Substitutions in a nanobody against the KNR4-like protein of Leptonema illini

The nanobody covers a mixed surface on the KNR4-like cell wall assembly/cell proliferation coordinating protein of Leptonema illini. A target loop presents a proline and a phenylalanine side by side, with strands, helices and several acidic side chains nearby. All structures here are computer models, and all effects on binding are predicted from them rather than measured.

Target sequence: MGYPMRWTSQFSAVDKLQIIEIEETLGVVFPKDFSDILRQYPLGSSEDEVIDFGQFKEKVFAGLLNVGEPDDLITVAKSMGDALPENTVPFGTDPFGNLFCFRWMNSGEPQVVYWDHETYGRTEDIEKSIFFVAASWKEFLSKLYTPA

Starting nanobody: QVQLVESGGGSVQAGGSLRLSCAASGQFSGIRYLGWFRQAPGKEREGVAALRKSSGSAYYADSVKGRFTVSLDNAKNTVYLQMNSLKPEDTALYYCAAISLGSSGDYEGGQKIYWGQGTQVTVSA

The predicted pose of the binder on its target:
């Protein structure tokens, strides 16, 4: 029924009000399923951490950003500045300098995209550093796997 | 500013082992990952192994899992890459890297990666 995801975190669950504060600060509304996971597992990770999308094979989703330090979601989002398109908010990292982000294309649910640092460093067109991953948070989770 | 100096590269027969070292110095403010990339001739540079500084969690490319180990000696500010069961496919120029998650105060913006000069690893059949 759900995804066979098992999350772990070194940090305790946070209050729902802290998630609301993030949303207000960044001017977004996260998918409810994502907010529930982030609140319970700040800076959390899962055994299903490998994903393929488009031309990219075996990329690693290293886990969620944090609510608070280290790797605070608000701090990371603000430090990216103009490196991300508008309506694009990082929520997770890979271990090699790239980011998984939500991107709102309209007033509905956001899609998941990947920001590639190598491409960004080679071009002034930030859209070329953005790659489609999944149409929704739920689809993103369904694409994660544990390599054999 | 972070400075990175790699050492330990060389030539080895398949099945052998090497340990790479990366001495890091300078300002570490904002560095979230320390790790290794590699670039084989005619290929794009790829991530090999990395440590998240805040937790010590280690991450590996699938092609090296179980064979390579990344570690950090905080007292020496030195990142190591232990490479066992080497294969000819591991032949590449290996770069130490220090990775920030977006740079405030720098007009480049976004993540910034500090690179070493690279050290060559050659694995013969």
């Amino acid at each position: 029924m759900g995804y066979p995801m098992r999350w772990t975190s070194q940090f305790s669950a946070v209050d729902k009000l802290q998630i609301i504060e993030i949303e207000e600060t960044l001017g977004v509304v996260f998918p409810k399923d994502f907010s529930d996971i982030l609140r319970q597992y700040p800076l959390g990770s899962s055994e299903d951490e490998v994903i393929d999308f488009g031309q990219f094979k075996e990329k690693v989703f290293a886990g969620l950003l944090n609510v608070g330090e280290p790797d605070d979601l608000i701090t990371v989002a603000k430090s990216m500045g103009d490196a991300l398109p508008e309506n694009t908010v990082p929520f997770g990292t890979d271990p090699f300098g790239n980011l998984f982000c939500f991107r709102w294309m309209n007033s509905g649910e956001p899609q998941v995209v990947y920001w590639d640092h190598e491409t960004y460093g080679r071009t002034e067109d930030i859209e070329k550093s953005i790659f489609f991953v999944a149409a929704s948070w739920k689809e993103f989770l369904s694409k994660l796997y544990t390599p054999a | 500013q972070v400075q990175l100096v790699e050492s330990g590269g060389g030539s080895v027969q398949a099945g052998g082992s090497l340990r790479l070292s990366c001495a890091a110095s300078g300002q570490f403010s904002g560095i979230r990952y320390l790790g290794w990339f590699r670039q084989a001739p005619g290929k794009e540079r790829e991530g090999v192994a990395a440590l998240r500084k805040s937790s010590g969690s280690a991450y590996y490319a699938d092609s090296v899992k179980g064979r390579f180990t990344v570690s950090l000696d905080n007292a020496k500010n030195t990142v190591y890459l232990q490479m066992n069961s080497l294969k000819p496919e591991d032949t590449a120029l290996y770069y130490c890297a220090a990775i920030s998650l977006g740079s405030s105060g720098d007009y480049e913006g976004g993540q910034k990666i500090y690179w070493g000069q690279g050290t060559q690893v050659t694995v013969s059949a």

Numbering is sequential along each chain, not by an antibody scheme. Initially, binder Tyr33 and Tyr59 rest on target Pro95, while binder Phe37, Ala50 and Ile99 meet target Phe96. Each step modifies the parent, the best design so far, in its binding loops (CDRs).

Step 1. Ser55Arg in CDR2 and Gly102Ser in CDR3 are together predicted to be deleterious. Neither original residue has a stable target contact. Arg55 forms a salt bridge with target Glu47, and Ser102 grazes target Leu43. These added contacts do not explain the decline, and the parent stays.

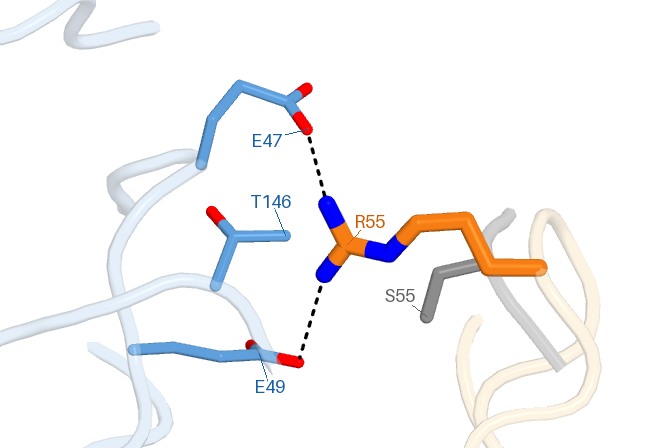
Ser55Arg near target Glu47, Glu49 and Thr146, with the old binder overlaid on the new pose; close-ups show the old side chain gray, the new one orange and target residues blue. Here and below, any dashes link polar atoms that lie close in one sampled model; the discussion ignores those that don't recur across predictions.

Step 2. Gly110Met in CDR3 is predicted to be neutral. Glycine skims target Ser79, Met80 and Trp115, whereas methionine lies against target Tyr120 and the pose shifts. The extra nonpolar contact brings no net advantage, so the substitution is dropped.

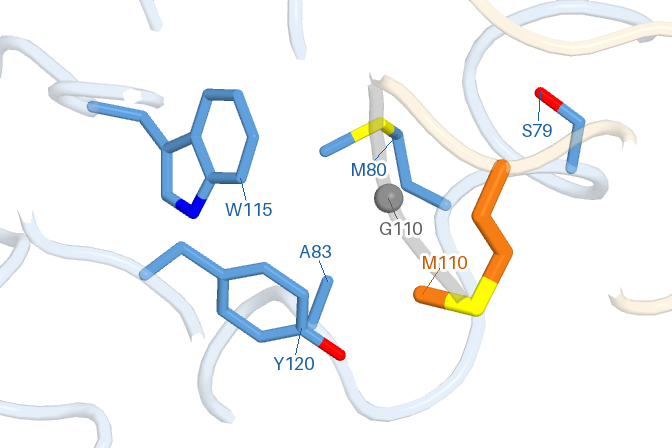
Gly110Met with target Ser79, Met80, Trp115 and Tyr120.

Step 3. For Leu101Gln with Gly102Leu, both in CDR3, the predicted effect is neutral. Leu101 packs against target Asp71 and Thr93, but glutamine only brushes target Pro70 and Asp71. Meanwhile, Leu102 gains contact with target Ser79. A loss and a gain may cancel, and neither substitution is kept.

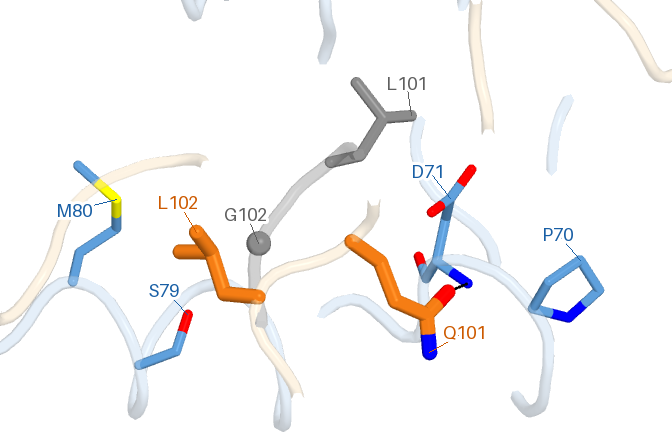
Leu101Gln and Gly102Leu, overlaid on the old binder, with target Pro70, Asp71, Ser79 and Met80.

Step 4. Tyr33Phe in CDR1 is predicted to be beneficial. The ring stays on target Pro95 and now also meets target Ala62, while binder Arg32 settles against target Asp71. Removing the hydroxyl probably suits this nonpolar spot, since burying a polar group without a partner is costly. This design becomes the parent.

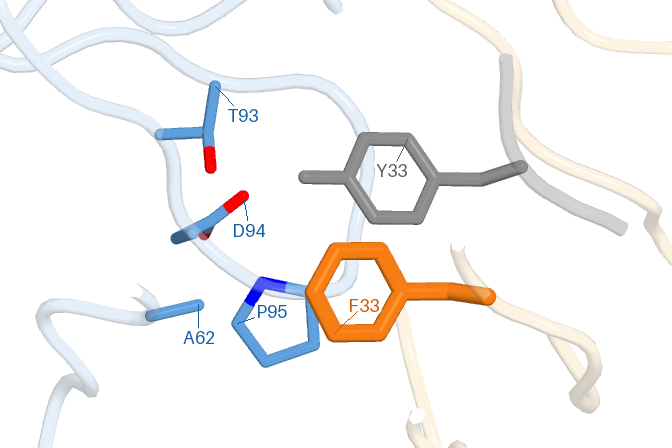
Tyr33Phe beside target Ala62, Thr93, Asp94 and Pro95.

Step 5. Tyr59Ile in CDR2 has a strongly negative predicted effect. Tyrosine covers target Val60 and Pro95; with isoleucine, the binder cannot be placed reliably, so its contacts are unknown. A shorter, branched side chain may be unable to replace the broad ring. Tyr59 stays.

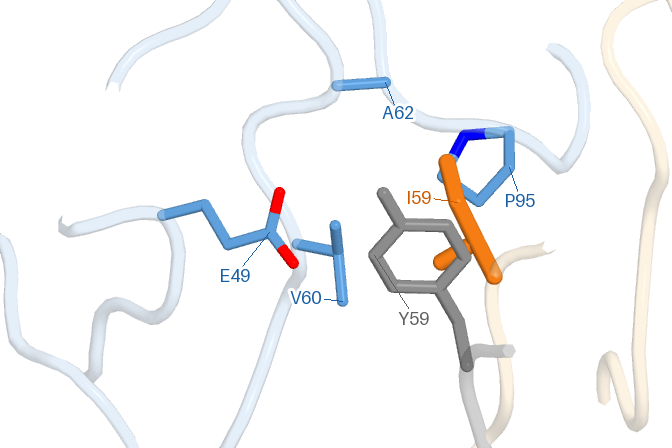
Tyr59Ile with target Glu49, Val60, Ala62 and Pro95.

Step 6. Combining Gly109Arg and Ile113Thr in CDR3 is predicted to be deleterious. Gly109 lightly touches the target around Ser79 and Met80, and Arg109 makes a backbone hydrogen bond to that serine. Ile113 leans on target His117, which threonine hardly reaches. Lost packing may outweigh the new bond, but the two effects cannot be separated. Both substitutions are discarded.

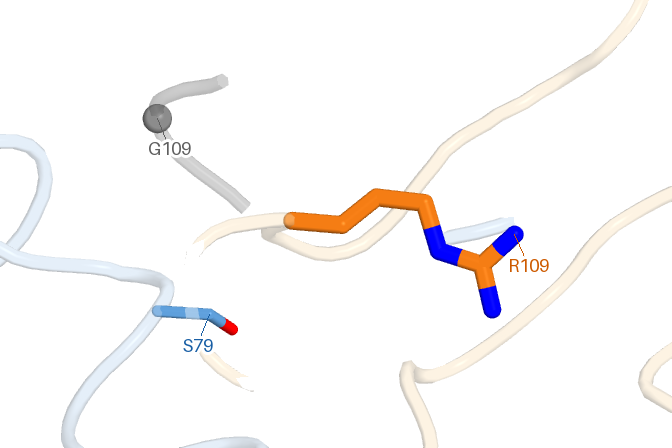
Gly109Arg, overlaid on the old binder, near target Ser79.

Step 7. With Tyr59His in CDR2, the predicted effect is negative. Histidine keeps the contact with target Pro95 but loses target Val60. Taken with the isoleucine result, this suggests that the position needs a ring large enough to span both residues. The parent is retained.

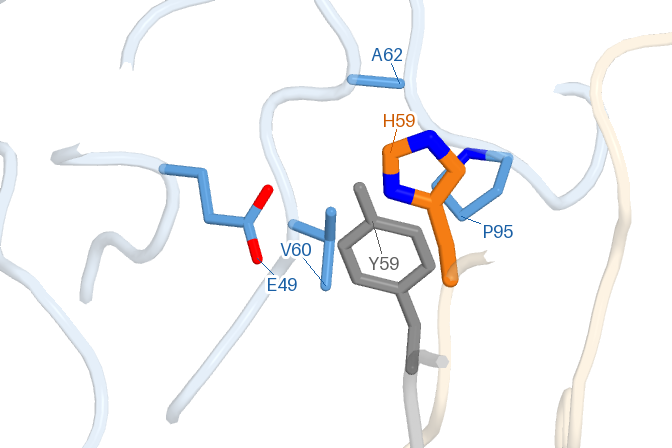
Tyr59His with target Glu49, Val60, Ala62 and Pro95.

Step 8. Gly102Thr in CDR3 is predicted to be neutral. Glycine grazes target Asp71, and threonine adds only a similarly faint touch on target Glu69. Such contacts seem too marginal to matter, and the parent is unchanged.

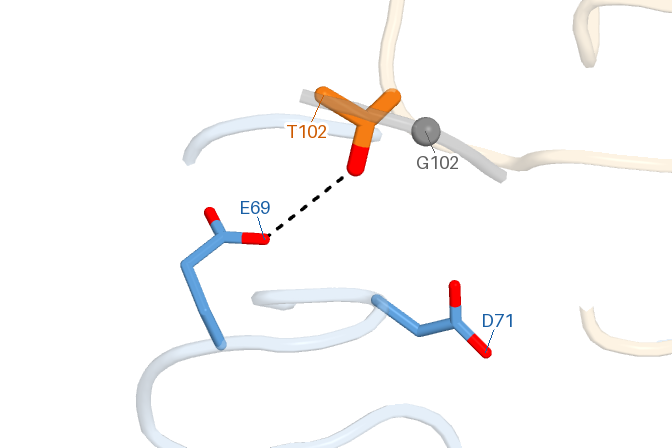
Gly102Thr near target Glu69 and Asp71.

Step 9. The predicted effect of Gly109Ala in CDR3 is neutral. Alanine keeps glycine's glancing contacts with target Ser79 and Met80 and loses those with target Ala83, Trp115 and Tyr120. The methyl group appears tolerated but finds nothing to grip, and it is not adopted.

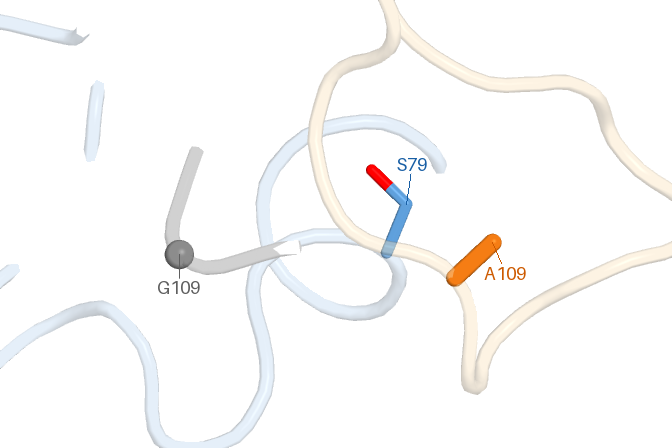
Gly109Ala, overlaid on the old binder, beside target Ser79.

Step 10. Gly102Arg and Ser103Arg in CDR3 are together predicted to be strongly beneficial. Previously, Gly102 only brushes target Asp71, and Ser103 has no consistent partner. Now Arg102 forms a salt bridge with target Glu69 and lies along target Thr75 and Val76. Arg103 packs against target Ser79 and Met80, with hydrogen bonds involving backbone atoms to both. Elsewhere, binder Leu101, Lys112 and Trp115 gain packing on target Leu65, Trp115 and His117, respectively, while binder Gln111 loses its packing on target Gly97. Arginine's long chain and polar tip plausibly let the loop engage this helix, although neither substitution can be credited alone. Both pass into the new parent.

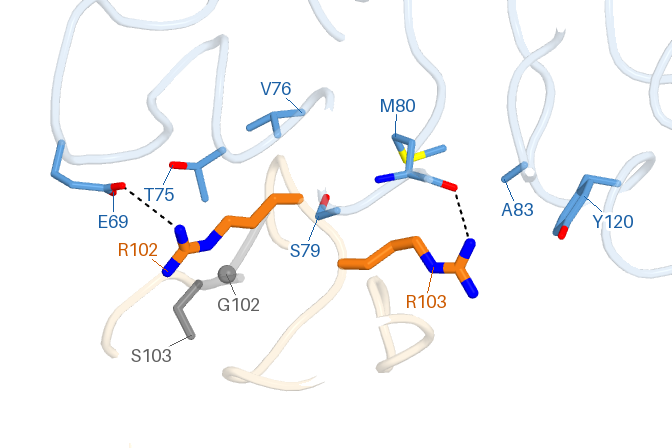
Gly102Arg and Ser103Arg, overlaid on the old binder, with target Glu69, Thr75, Val76, Ser79 and Met80.

Step 11. Leu101Ile in CDR3 has a negative predicted effect. Leucine nestles against target Leu65, Asp71 and Thr93, whereas isoleucine merely skims target Thr75 and Val76. The pose shifts: binder Arg52 gains a salt bridge with target Asp71, but the binder's framework loses packing on target His117, Glu118 and Arg122. Because these side chains are isomers, shape is the likely cause. Leu101 stays.

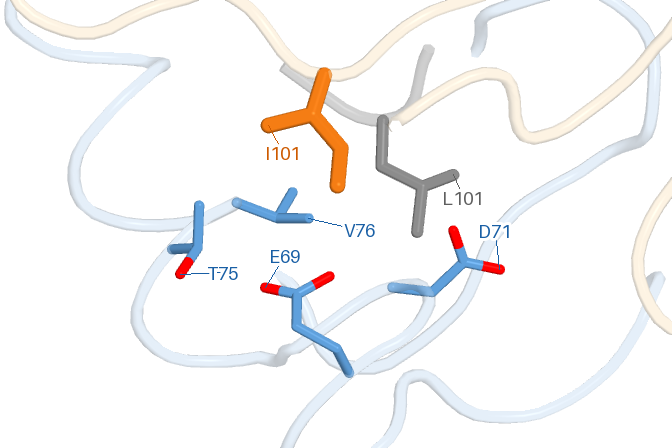
Leu101Ile, overlaid on the old binder, with target Glu69, Asp71, Thr75 and Val76.

Step 12. For Ala50Thr in CDR2, the predicted effect is positive. Alanine sits against target Pro95 and Phe96. Threonine keeps the phenylalanine contact and hydrogen-bonds to the proline's backbone, so its hydroxyl probably satisfies a carbonyl within an otherwise nonpolar patch. Binder Tyr107 and Lys112 also gain packing on target Lys78 and Met80, respectively. Thr50 is carried forward.

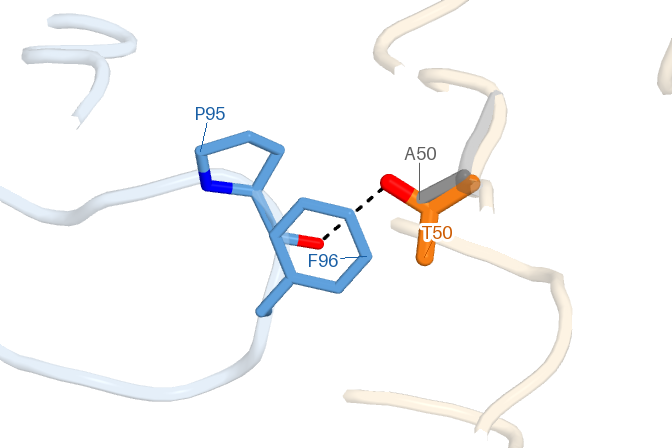
Ala50Thr beside target Pro95 and Phe96.

Step 13. Ser54Ile in CDR2 is predicted to be neutral. Neither side chain holds a lasting contact with the target, which likely accounts for the result. Binder Tyr107 loses its packing on target Lys78 without evident cost. The parent stands.

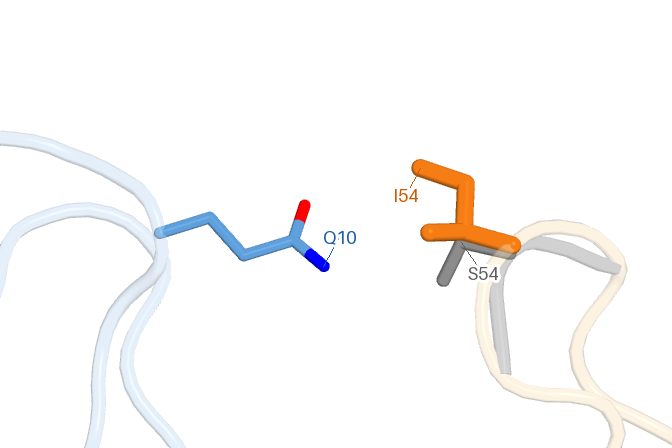
Ser54Ile with target Gln10.

Step 14. Glu108Arg, a charge reversal in CDR3, has a neutral predicted effect. Glutamate lies near the like-charged target Asp82, and arginine turns that pairing into a salt bridge. Water may screen both interactions, leaving little to gain. The substitution is not kept.

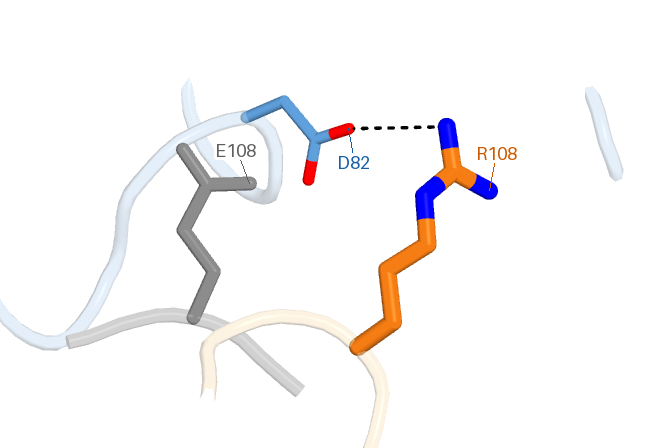
Glu108Arg, overlaid on the old binder, near target Asp82.

Step 15. Phe33Leu in CDR1 is predicted to be strongly deleterious. Phenylalanine rests on target Pro95, while leucine makes only faint contact with target Pro95, Phe96 and Gly97. Despite some gains elsewhere, binder Arg52 loses its hydrogen bond to target Ala62, and binder Lys65 its salt bridge with target Glu58. A flat aromatic face, shared by tyrosine and phenylalanine, seems important against the proline. Phe33 remains.

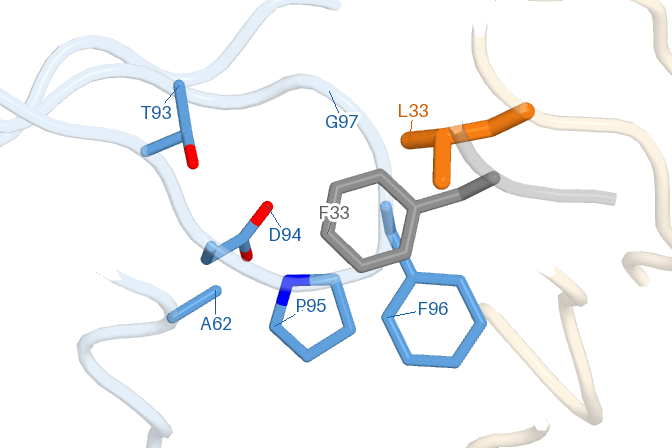
Phe33Leu with target Ala62, Pro95, Phe96 and Gly97.

Step 16. With Leu101Trp in CDR3, the predicted effect is strongly negative. Tryptophan keeps leucine's packing on target Asp71 and Thr93, hydrogen-bonds to that aspartate, and trades target Leu65 for Val76 and Leu99. However, binder Arg102 comes off target Val76, and binder Arg103 loses its hydrogen bonds to target Ser79 and Met80. The bulky ring apparently gains contacts at its neighbours' expense, and it is rejected.

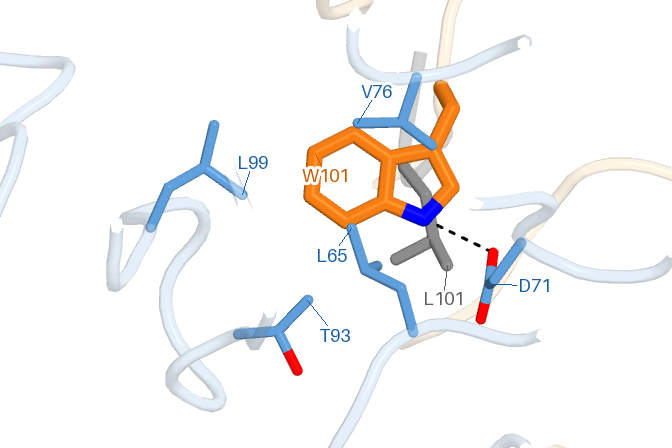
Leu101Trp among target Leu65, Asp71, Val76, Thr93 and Leu99.

Step 17. Arg52Lys in CDR2 and Ile113Asn in CDR3 are jointly predicted to be strongly deleterious. Lysine preserves arginine's hydrogen bond to the backbone of target Ala62. Asparagine replaces isoleucine's packing on target His117 with a hydrogen bond. As in step 6, lost nonpolar contact is a plausible cause, but neither step isolates position 113. The parent is kept.

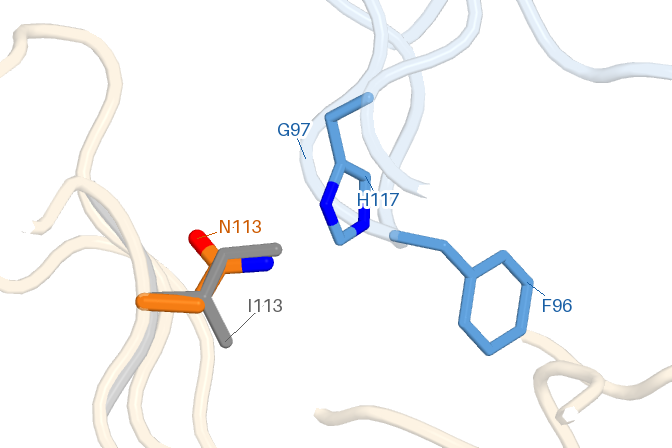
Ile113Asn with target Phe96, Gly97 and His117.

The best design is the one from step 12, carrying Tyr33Phe, Ala50Thr, Gly102Arg and Ser103Arg. Relative to the start, their combined predicted effect is strongly positive, and the interface is modelled with confidence.

Final nanobody: QVQLVESGGGSVQAGGSLRLSCAASGQFSGIRFLGWFRQAPGKEREGVATLRKSSGSAYYADSVKGRFTVSLDNAKNTVYLQMNSLKPEDTALYYCAAISLRRSGDYEGGQKIYWGQGTQVTVSA

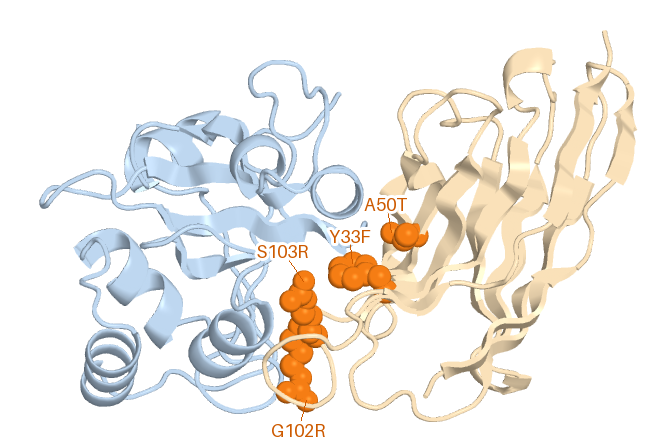
The final complex, with the target pale blue, the binder pale orange and side chains that differ from the start as orange spheres.

The predictions favor a binder that fits closely around target Pro95 and Phe96. That means aromatic rings at binder positions 33 and 59, with phenylalanine and tyrosine respectively the best of those tried, and a small hydrogen-bond donor, threonine, at 50. In CDR3, they favor leucine at 101 followed by paired arginines, which cover the target helix from Thr75 to Met80. Nonpolar packing from binder Ile113 onto target His117 is probably worth preserving too.

They argue against shrinking either ring, or changing the branching or adding bulk at binder position 101. A new salt bridge or hydrogen bond is not enough by itself: the best predicted binding comes when added contacts leave the main packing intact.